Client: The target is large ribosomal subunit protein eL27: MGKFMKPGKVVLVLAGRYSGRKAVIVKNIDDGTSDRPYSHALVAGIDRYPRKVTAAMGKKKIAKRSKIKSFVKVYNYNHLMPTRYSVDIPLDKTVVNKDVFRDPALKRKARREAKVKFEEKYKTGKNKWFFQKLRF

The starting antibody Fv is: VH: QVQLQQSGSEMARPGASVKLPCKASGDPYTVYLIHWVKQRHGHGPEWIGNILSLDGVTNYAEKFKNKVTLTVDRSSRTVYMHLSRLTSEDSAVYYCTRQQIRIGLYYWGQGTSLTVSS VL: DILMTQTPLSLPVSLGDQASISCRSSQNVVDDDGETFLEWYLQRPGQSPKLLIYKASNRASGVPDRFSGSGSGTDFTLKISRVEAEDLGIYYCFQSFLRPYTFGGGTKLEIK

Computed backbone of the complex, before any changes:
């Protein structure tokens, strides 16, 4: 199980407010910690997926529909299902880490970093499956 | 409407293996999470494990890890539970159930009654 | 493993009575966001389990409003305000917080 929970792995969230969403492993913690004595992982995921765009749309509409709402959260492994997919999204680990949950301002910065990097990756046209809402 | 179809009864001898199907029909979902539950006569249910249709990733309760293997055939939308080295302790009703996200085990098969006897 | 303990094991009632069933988990089944991974199921004789309550207090689709769930942390209660014949059977609580997911031992609701 631990070998499937490496940074960059796409997982499905099975529980909580983000159930059914896709996320990427940022940091896996296979041995647990004192405050979470079970295997857990920091993930960054997509809360609101971008909408489809066409060449016929104006630039303003395309920009609006391409926005992503992200989340950052720690999950126990029991509430994540790994997928066959991986994504290379270079999140700044000094901004997106477990310590951000101590401070709402840091958490907002972490969500913003994830949002920016997800939107950059989306605009490349790569990893289309990650940016598509699942019928689950 | 989602329906999970299971075989009604299965008979096997000790030491044999059996393959129990659970066919999902009546819904357009491309991704589904199927759980399996064992219930011996006169006992409460026990969670066995689950399987994600997307790529066949499984989780098992430790006590079933060496007894049970779950597989999925996506083309037929059928999940299979393989039971090996059968004993009388494996005689039970086996349910498959589909998790409805954000809710729980909402859709249930009718159960397969497995009898292991010599 | 999280042990789920139900009381009583058997609950004889008359039709129309109020019924109350208790479930205790050996550890907290509520996450950091306050979401509770506790469900109640009814198994009528000869039938599959049927989901009644999820997230401790939400009724599943098609479940009458005479069923209500409450509780938090490790202590949970299912109440039936007016028992009807169709409510007879065995009630199970179930946690999905940590694998292996576990059911309680059951409470049989039966006629006096």
């Amino acid at each position: 199980m631990g070998k499937f929970m490496k940074p960059g792995k796409v997982v499905l969230v099975l529980a909580g407010r983000y159930s059914g969403r896709k996320a990427v492993i940022v940091k896996n913690i296979d041995d647990g910690t004192s405050d979470r004595p079970y295997s857990h992982a920091l993930v960054a995921g997509i809360d609101r997926y971008p909408r489809k765009v066409t060449a016929a749309m104006g630039k303003k509409k395309i920009a609006k529909r391409s926005k992503i709402k992200s989340f950052v959260k720690v999950y126990n492994y029991n509430h994540l299902m790994p997928t066959r997919y991986s994504v290379d999204i270079p999140l700044d680990k000094t901004v997106v880490n477990k310590d951000v949950f101590r401070d709402p301002a840091l958490k907002r910065k972490a969500r913003r970093e994830a949002k920016v990097k997800f939107e950059e990756k989306y605009k490349t046209g790569k990893n289309k499956w990650f940016f598509q809402k699942l019928r689950f | 409407q989602v329906q999970l179809q299971q075989s009604g009864s299965e008979m096997a001898r000790p030491g044999a293996s059996v393959k129990l199907p659970c066919k999902a029909s009546g819904d357009p979902y491309t991704v589904y999470l199927i759980h399996w539950v064992k219930q011996r006569h006169g006992h409460g249910p026990e969670w066995i494990g689950n399987i994600l249709s997307l790529d066949g990733v499984t989780n098992y309760a430790e006590k079933f890890k060496n007894k049970v293997t779950l597989t999925v055939d996506r083309s037929s939308r059928t999940v299979y539970m393989h039971l090996s080295r059968l004993t009388s302790e494996d005689s039970a009703v086996y349910y498959c159930t589909r998790q409805q996200i954000r809710i729980g085990l909402y859709y249930w098969g009718q159960g397969t009654s497995l009898t292991v006897s010599s | 493993d999280i042990l789920m303990t139900q009381t009583p094991l058997s609950l004889p009632v008359s039709l129309g009575d109020q019924a109350s069933i208790s479930c205790r988990s050996s550890q907290n089944v509520v996450d950091d966001d306050g979401e509770t991974f506790l469900e109640w199921y009814l198994q009528r004789p000869g039938q599959s389990p049927k989901l009644l309550i999820y997230k401790a207090s939400n009724r599943a689709s098609g479940v009458p409003d005479r069923f209500s769930g409450s509780g938090s942390g490790t202590d949970f209660t299912l109440k039936i305000s007016r028992v009807e014949a169709e409510d007879l059977g065995i009630y199970y609580c179930f946690q999905s917080f940590l694998r292996p997911y576990t059911f309680g031992g059951g409470t049989k609701l039966e006629i006096k």

What does the site look like?

Consultant: VH covers a hydrophobic patch of target L12, L14, M81 and F136. VL meets target N78 and H79 and forms salt bridges with target R36 and K73. Numbering is sequential along each chain. All structures and binding effects here are computed, not measured.

Client: VL S96 grazes target H79. Is S96N an upgrade?

Consultant: No, more of a predicted sidegrade, so the parent sequence stays. N96 hydrogen-bonds to H79 through its own backbone, but VH I101 loses contact with target L14, perhaps an even trade.

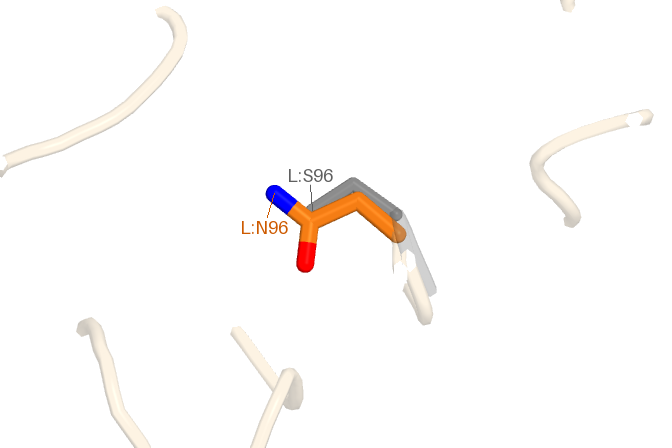
VL S96N, with the old side chain gray and the new orange; target residues, blue in close-ups, are too distant to appear here. Only one of the repeated predictions is pictured each time, with dashes for its possible hydrogen bonds; the discussion ignores those that don't recur across predictions.

Client: VH T30 brushes target R135, and VL F37 rests against target A15 and H79. Following VH T30S and VL F37T, how does binding compare?

Consultant: It is predicted to be comparable, and neither is kept. S30 still brushes R135, T37 only skims H79, and VH L33 gains target M81. The aromatic ring seems dispensable in this pairing.

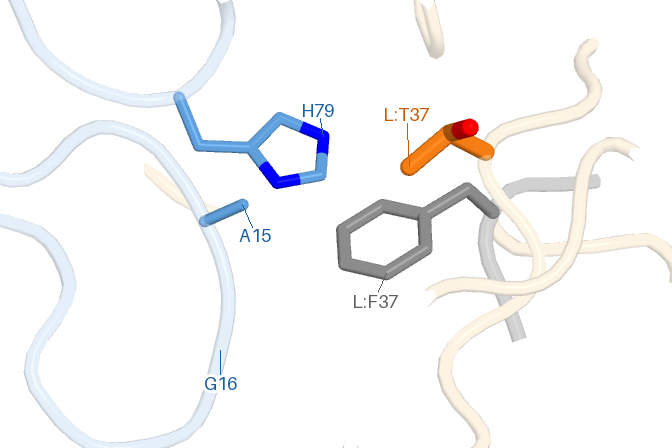
VL F37T beside target A15, G16 and H79.

Client: VL E35 skims target G16, and VL F97 leans on target H79. Does the E35S, F97I variant gain or lose affinity?

Consultant: It loses much predicted affinity. No reliable pose emerges, so contacts cannot explain why.

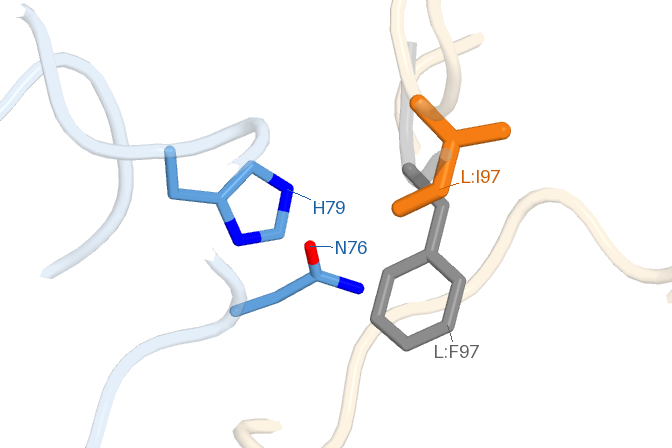
VL F97I beside target N76 and H79.

Client: VH Y29 lies against target R135 and F136, and VH I101 against target L14, S19 and F136. Do Y29A and I101Y impair binding?

Consultant: Yes, predicted binding is severely impaired, with no dependable pose. Tyrosine may crowd position 101, but either substitution could be responsible.

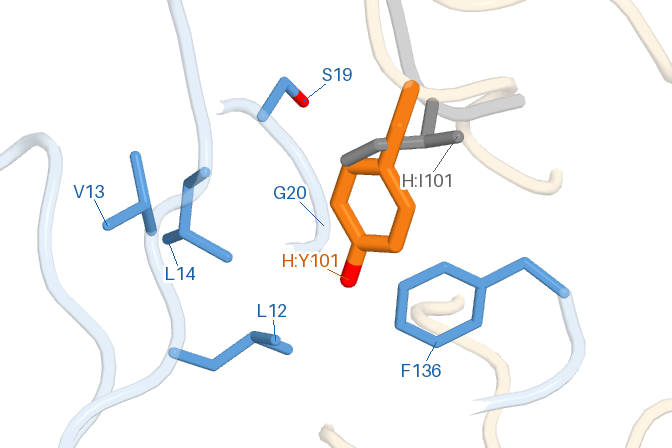
VH I101Y among target L14, S19 and F136.

Client: VH V31 nestles against target L134 and F136. Is binding preserved, improved or reduced following V31A?

Consultant: Sharply reduced in the prediction, and the binder cannot be placed confidently. This substitution comes alone, suggesting that valine's two extra methyl groups supply important hydrophobic packing.

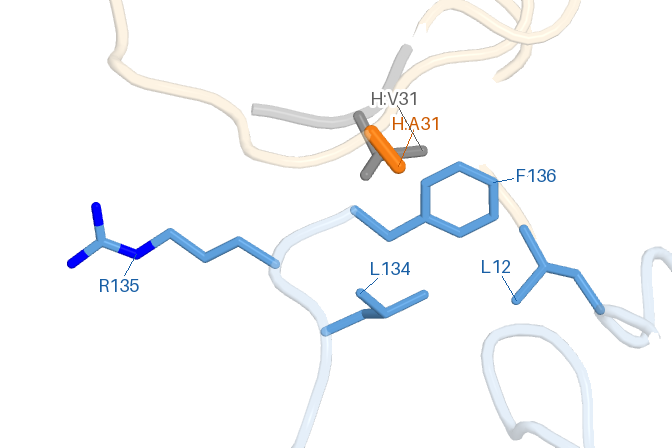
VH V31A near target L134, R135 and F136.

Client: VH N59 lightly touches target M1 and M81, while VL F97 contacts target H79. Is VH N59T with VL F97I an upgrade?

Consultant: No, a large predicted downgrade, without a trustworthy pose. Both variants containing F97I fare badly, which hints that the ring matters, though neither isolates it.

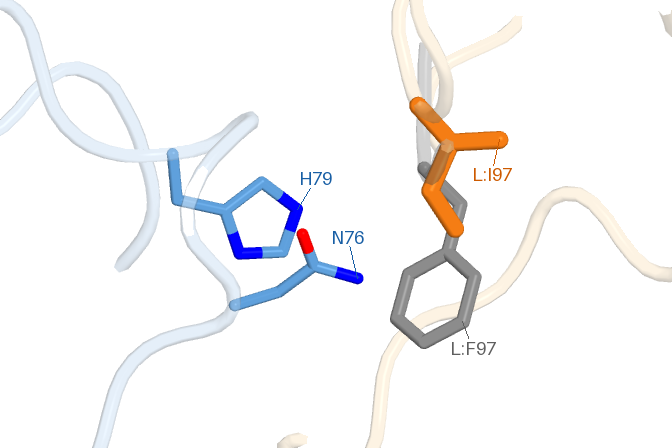
VL F97I with target N76 and H79.

Client: VH L52 packs against target L12 and M81. VL R99 lies along target N78, hydrogen-bonding to its backbone and side chain. How does VH L52D with VL R99K compare with the parent sequence?

Consultant: It is predicted to bind far worse, and its placement is uncertain. Burying a carboxylate against hydrophobic residues is a plausible cost, though R99K may contribute.

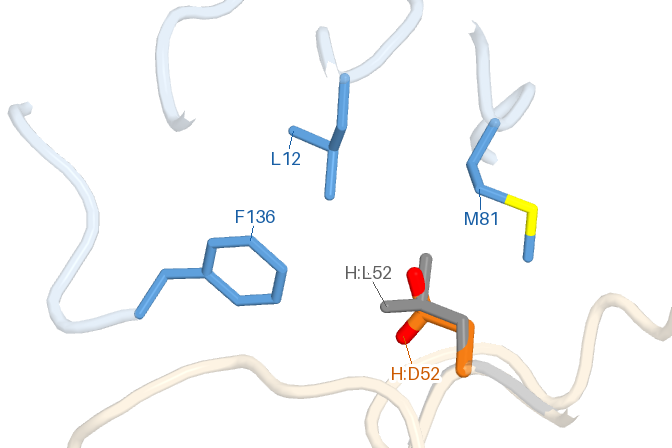
VH L52D, laid onto the parent sequence's pose, near target L12, M81 and F136.

Client: VH P28 just reaches target R135, and VL R99 holds target N78. Tell me whether VH P28Q with VL R99K gains or loses affinity.

Consultant: It loses predicted affinity. Q28 makes no lasting contact. K99 touches target M1 and N78, hydrogen-bonding to N78 only through its own backbone. VL F97 gains target Y38, while VH I101 loses target L14. The two substitutions' effects cannot be separated.

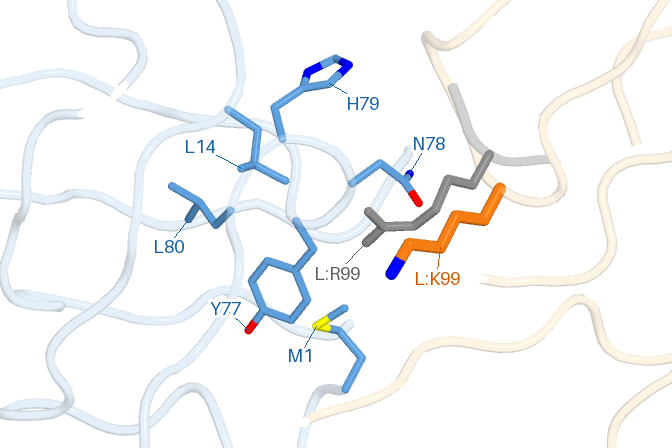
VL R99K near target M1, N78 and H79.

Client: Does VL R99S alone, removing arginine's hydrogen bonds to target N78, impair binding?

Consultant: No, it greatly improves predicted binding and gives the new parent sequence. S99 still sits against N78. VL L98 gains target Y38 and N76, and VH Q99 hydrogen-bonds to the backbone of target L14. Meanwhile, VH L54 and D55 lose target T83, and VH I101 loses L14. A small, neutral residue probably lets nearby loops settle where a long cation hinders them.

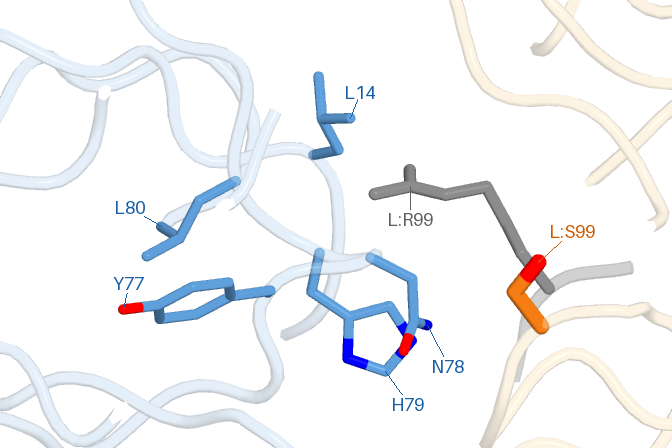
VL R99S near target L14, N78 and H79.

Client: VH I101 now contacts target S19 and F136, and VL L98 covers target Y38 and N76. Is binding preserved, improved or reduced following VH I101T and VL L98R?

Consultant: Greatly reduced, by prediction. T101 keeps both contacts and adds a hydrogen bond to F136's backbone, whereas R98 merely grazes target N78. Losing leucine's packing seems the likelier cause.

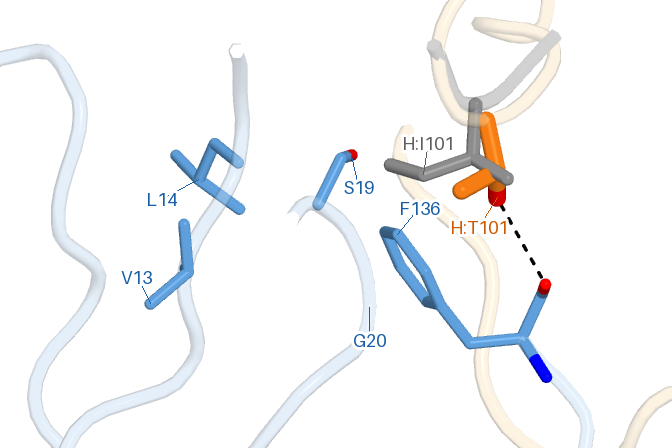
VH I101T among target L14, S19 and F136.

Client: VH R102 hydrogen-bonds to the backbone of target R17, close to the like charge of target R21. VL D32 forms a salt bridge with target R36. Is VH R102T with VL D32V an upgrade?

Consultant: No, a steep predicted downgrade. T102 only brushes target G16 and S19, and V32 touches R36 without pairing charges. The lost polar interactions may outweigh any relief from repulsion.

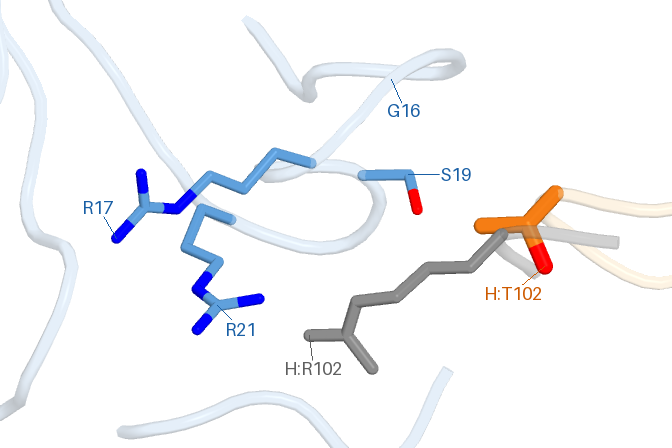
VH R102T near target G16, R17, S19 and R21.

Client: VH Y29 rests on target R135, and VH I101 on target S19 and F136. Following Y29S and I101L, how does the binder compare?

Consultant: It is predicted to bind better, and both join the parent sequence. L101 keeps those contacts, while S29 skims R135 and F136. VH V31 loses target L134 and a backbone hydrogen bond with R135, and VH L33 loses F136. The contacts do not explain the gain, and neither substitution can take sole credit.

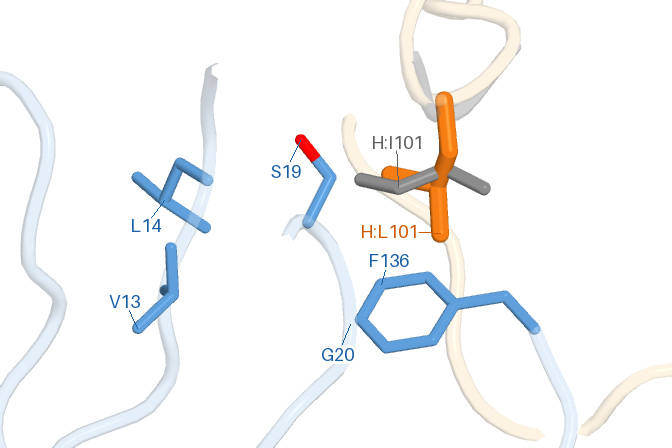
VH I101L among target L14, S19 and F136.

Client: The backbone of VL S96 hydrogen-bonds to target H79, and VL S99 touches target N78. Does the S96K, S99R variant gain or lose affinity?

Consultant: It loses a great deal of predicted affinity. K96 keeps its backbone bond and R99 regains hydrogen bonds to N78. However, VH Q99 and VL F97 lose hydrogen bonds to target L14 and N78 respectively, and VL D31 loses its salt bridge with target K73. This fits a long cation at 99 disturbing its neighbours, though K96 may share the blame.

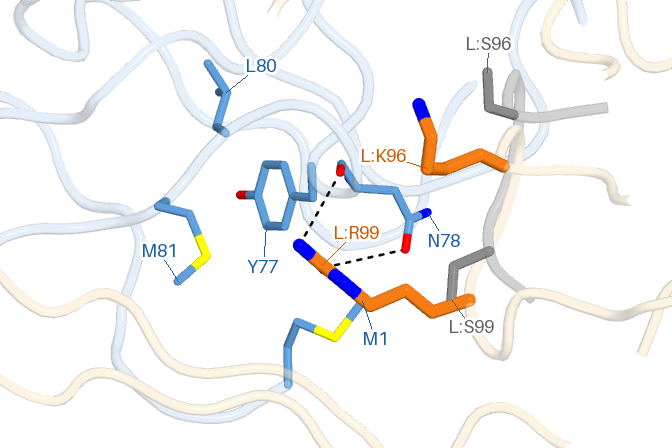
VL S99R and S96K near target M1, N78 and M81.

Client: Neither VH T58 nor VH Y106 contacts the target consistently. Do T58S and Y106A impair binding?

Consultant: No, they improve predicted binding, and both are kept. S58 just reaches target M1, and A106 still makes no stable contact. VH T30 now packs against target R135 and F136, and VH V31 regains target L134. The pair may act indirectly by repositioning loops.

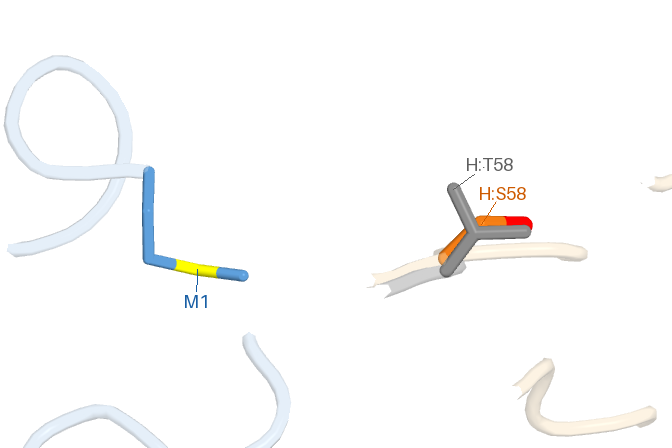
VH T58S beside target M1.

Client: VH R102 lies against target R17, near R21, and VL F37 against target A15 and H79. Is binding preserved, improved or reduced following VH R102M and VL F37N?

Consultant: Predicted binding is much reduced. M102 shifts to target S19 and N37 hydrogen-bonds to H79, but VH Q99 and VL S96 lose their hydrogen bonds to target L14 and H79. Both variants replacing R102 suffer, suggesting it is useful, though each carries a second substitution.

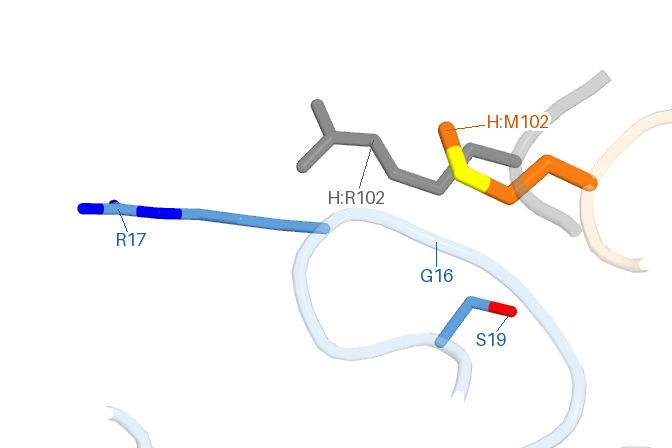
VH R102M near target G16, R17 and S19.

Client: Which design is best overall?

Consultant: The one carrying VL R99S with VH Y29S, T58S, I101L and Y106A. It has a confidently modelled interface and is predicted to bind far better than the start: VH: QVQLQQSGSEMARPGASVKLPCKASGDPSTVYLIHWVKQRHGHGPEWIGNILSLDGVSNYAEKFKNKVTLTVDRSSRTVYMHLSRLTSEDSAVYYCTRQQLRIGLAYWGQGTSLTVSS VL: DILMTQTPLSLPVSLGDQASISCRSSQNVVDDDGETFLEWYLQRPGQSPKLLIYKASNRASGVPDRFSGSGSGTDFTLKISRVEAEDLGIYYCFQSFLSPYTFGGGTKLEIK

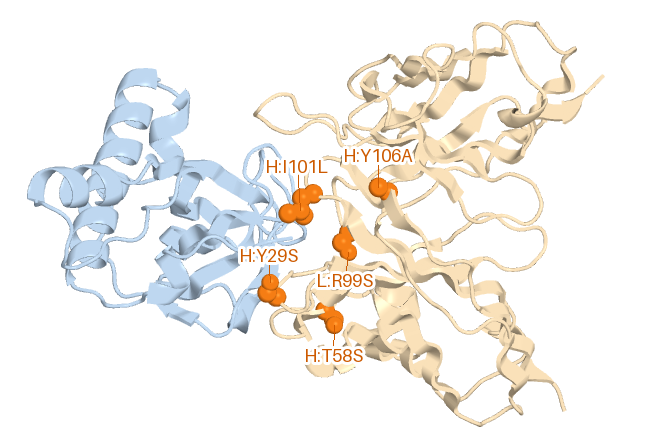
The final complex, with the target pale blue, the binder pale orange and side chains that differ from the start as orange spheres.

Client: What does this target want from a binder?

Consultant: The predictions favor hydrophobic VH side chains: V31 on target L134 and F136, L52 on target L12 and M81, and L101 on target S19 and F136. In VL, they favor aromatic F97 and aliphatic L98 around target Y38, and small, neutral S99 beside target N78. Aspartates complement the basic residues: VL D31 and D33 meet target K73, VL D32 meets target R36, and VH D27 meets target R135.

They argue most directly against shrinking VH V31 or keeping arginine at VL 99. Paired substitutions also caution against charge at VH 52 or VL 98, and against replacing VL F97 or VH R102. An extra hydrogen bond appears to be worth little when it comes at the expense of the surrounding fit.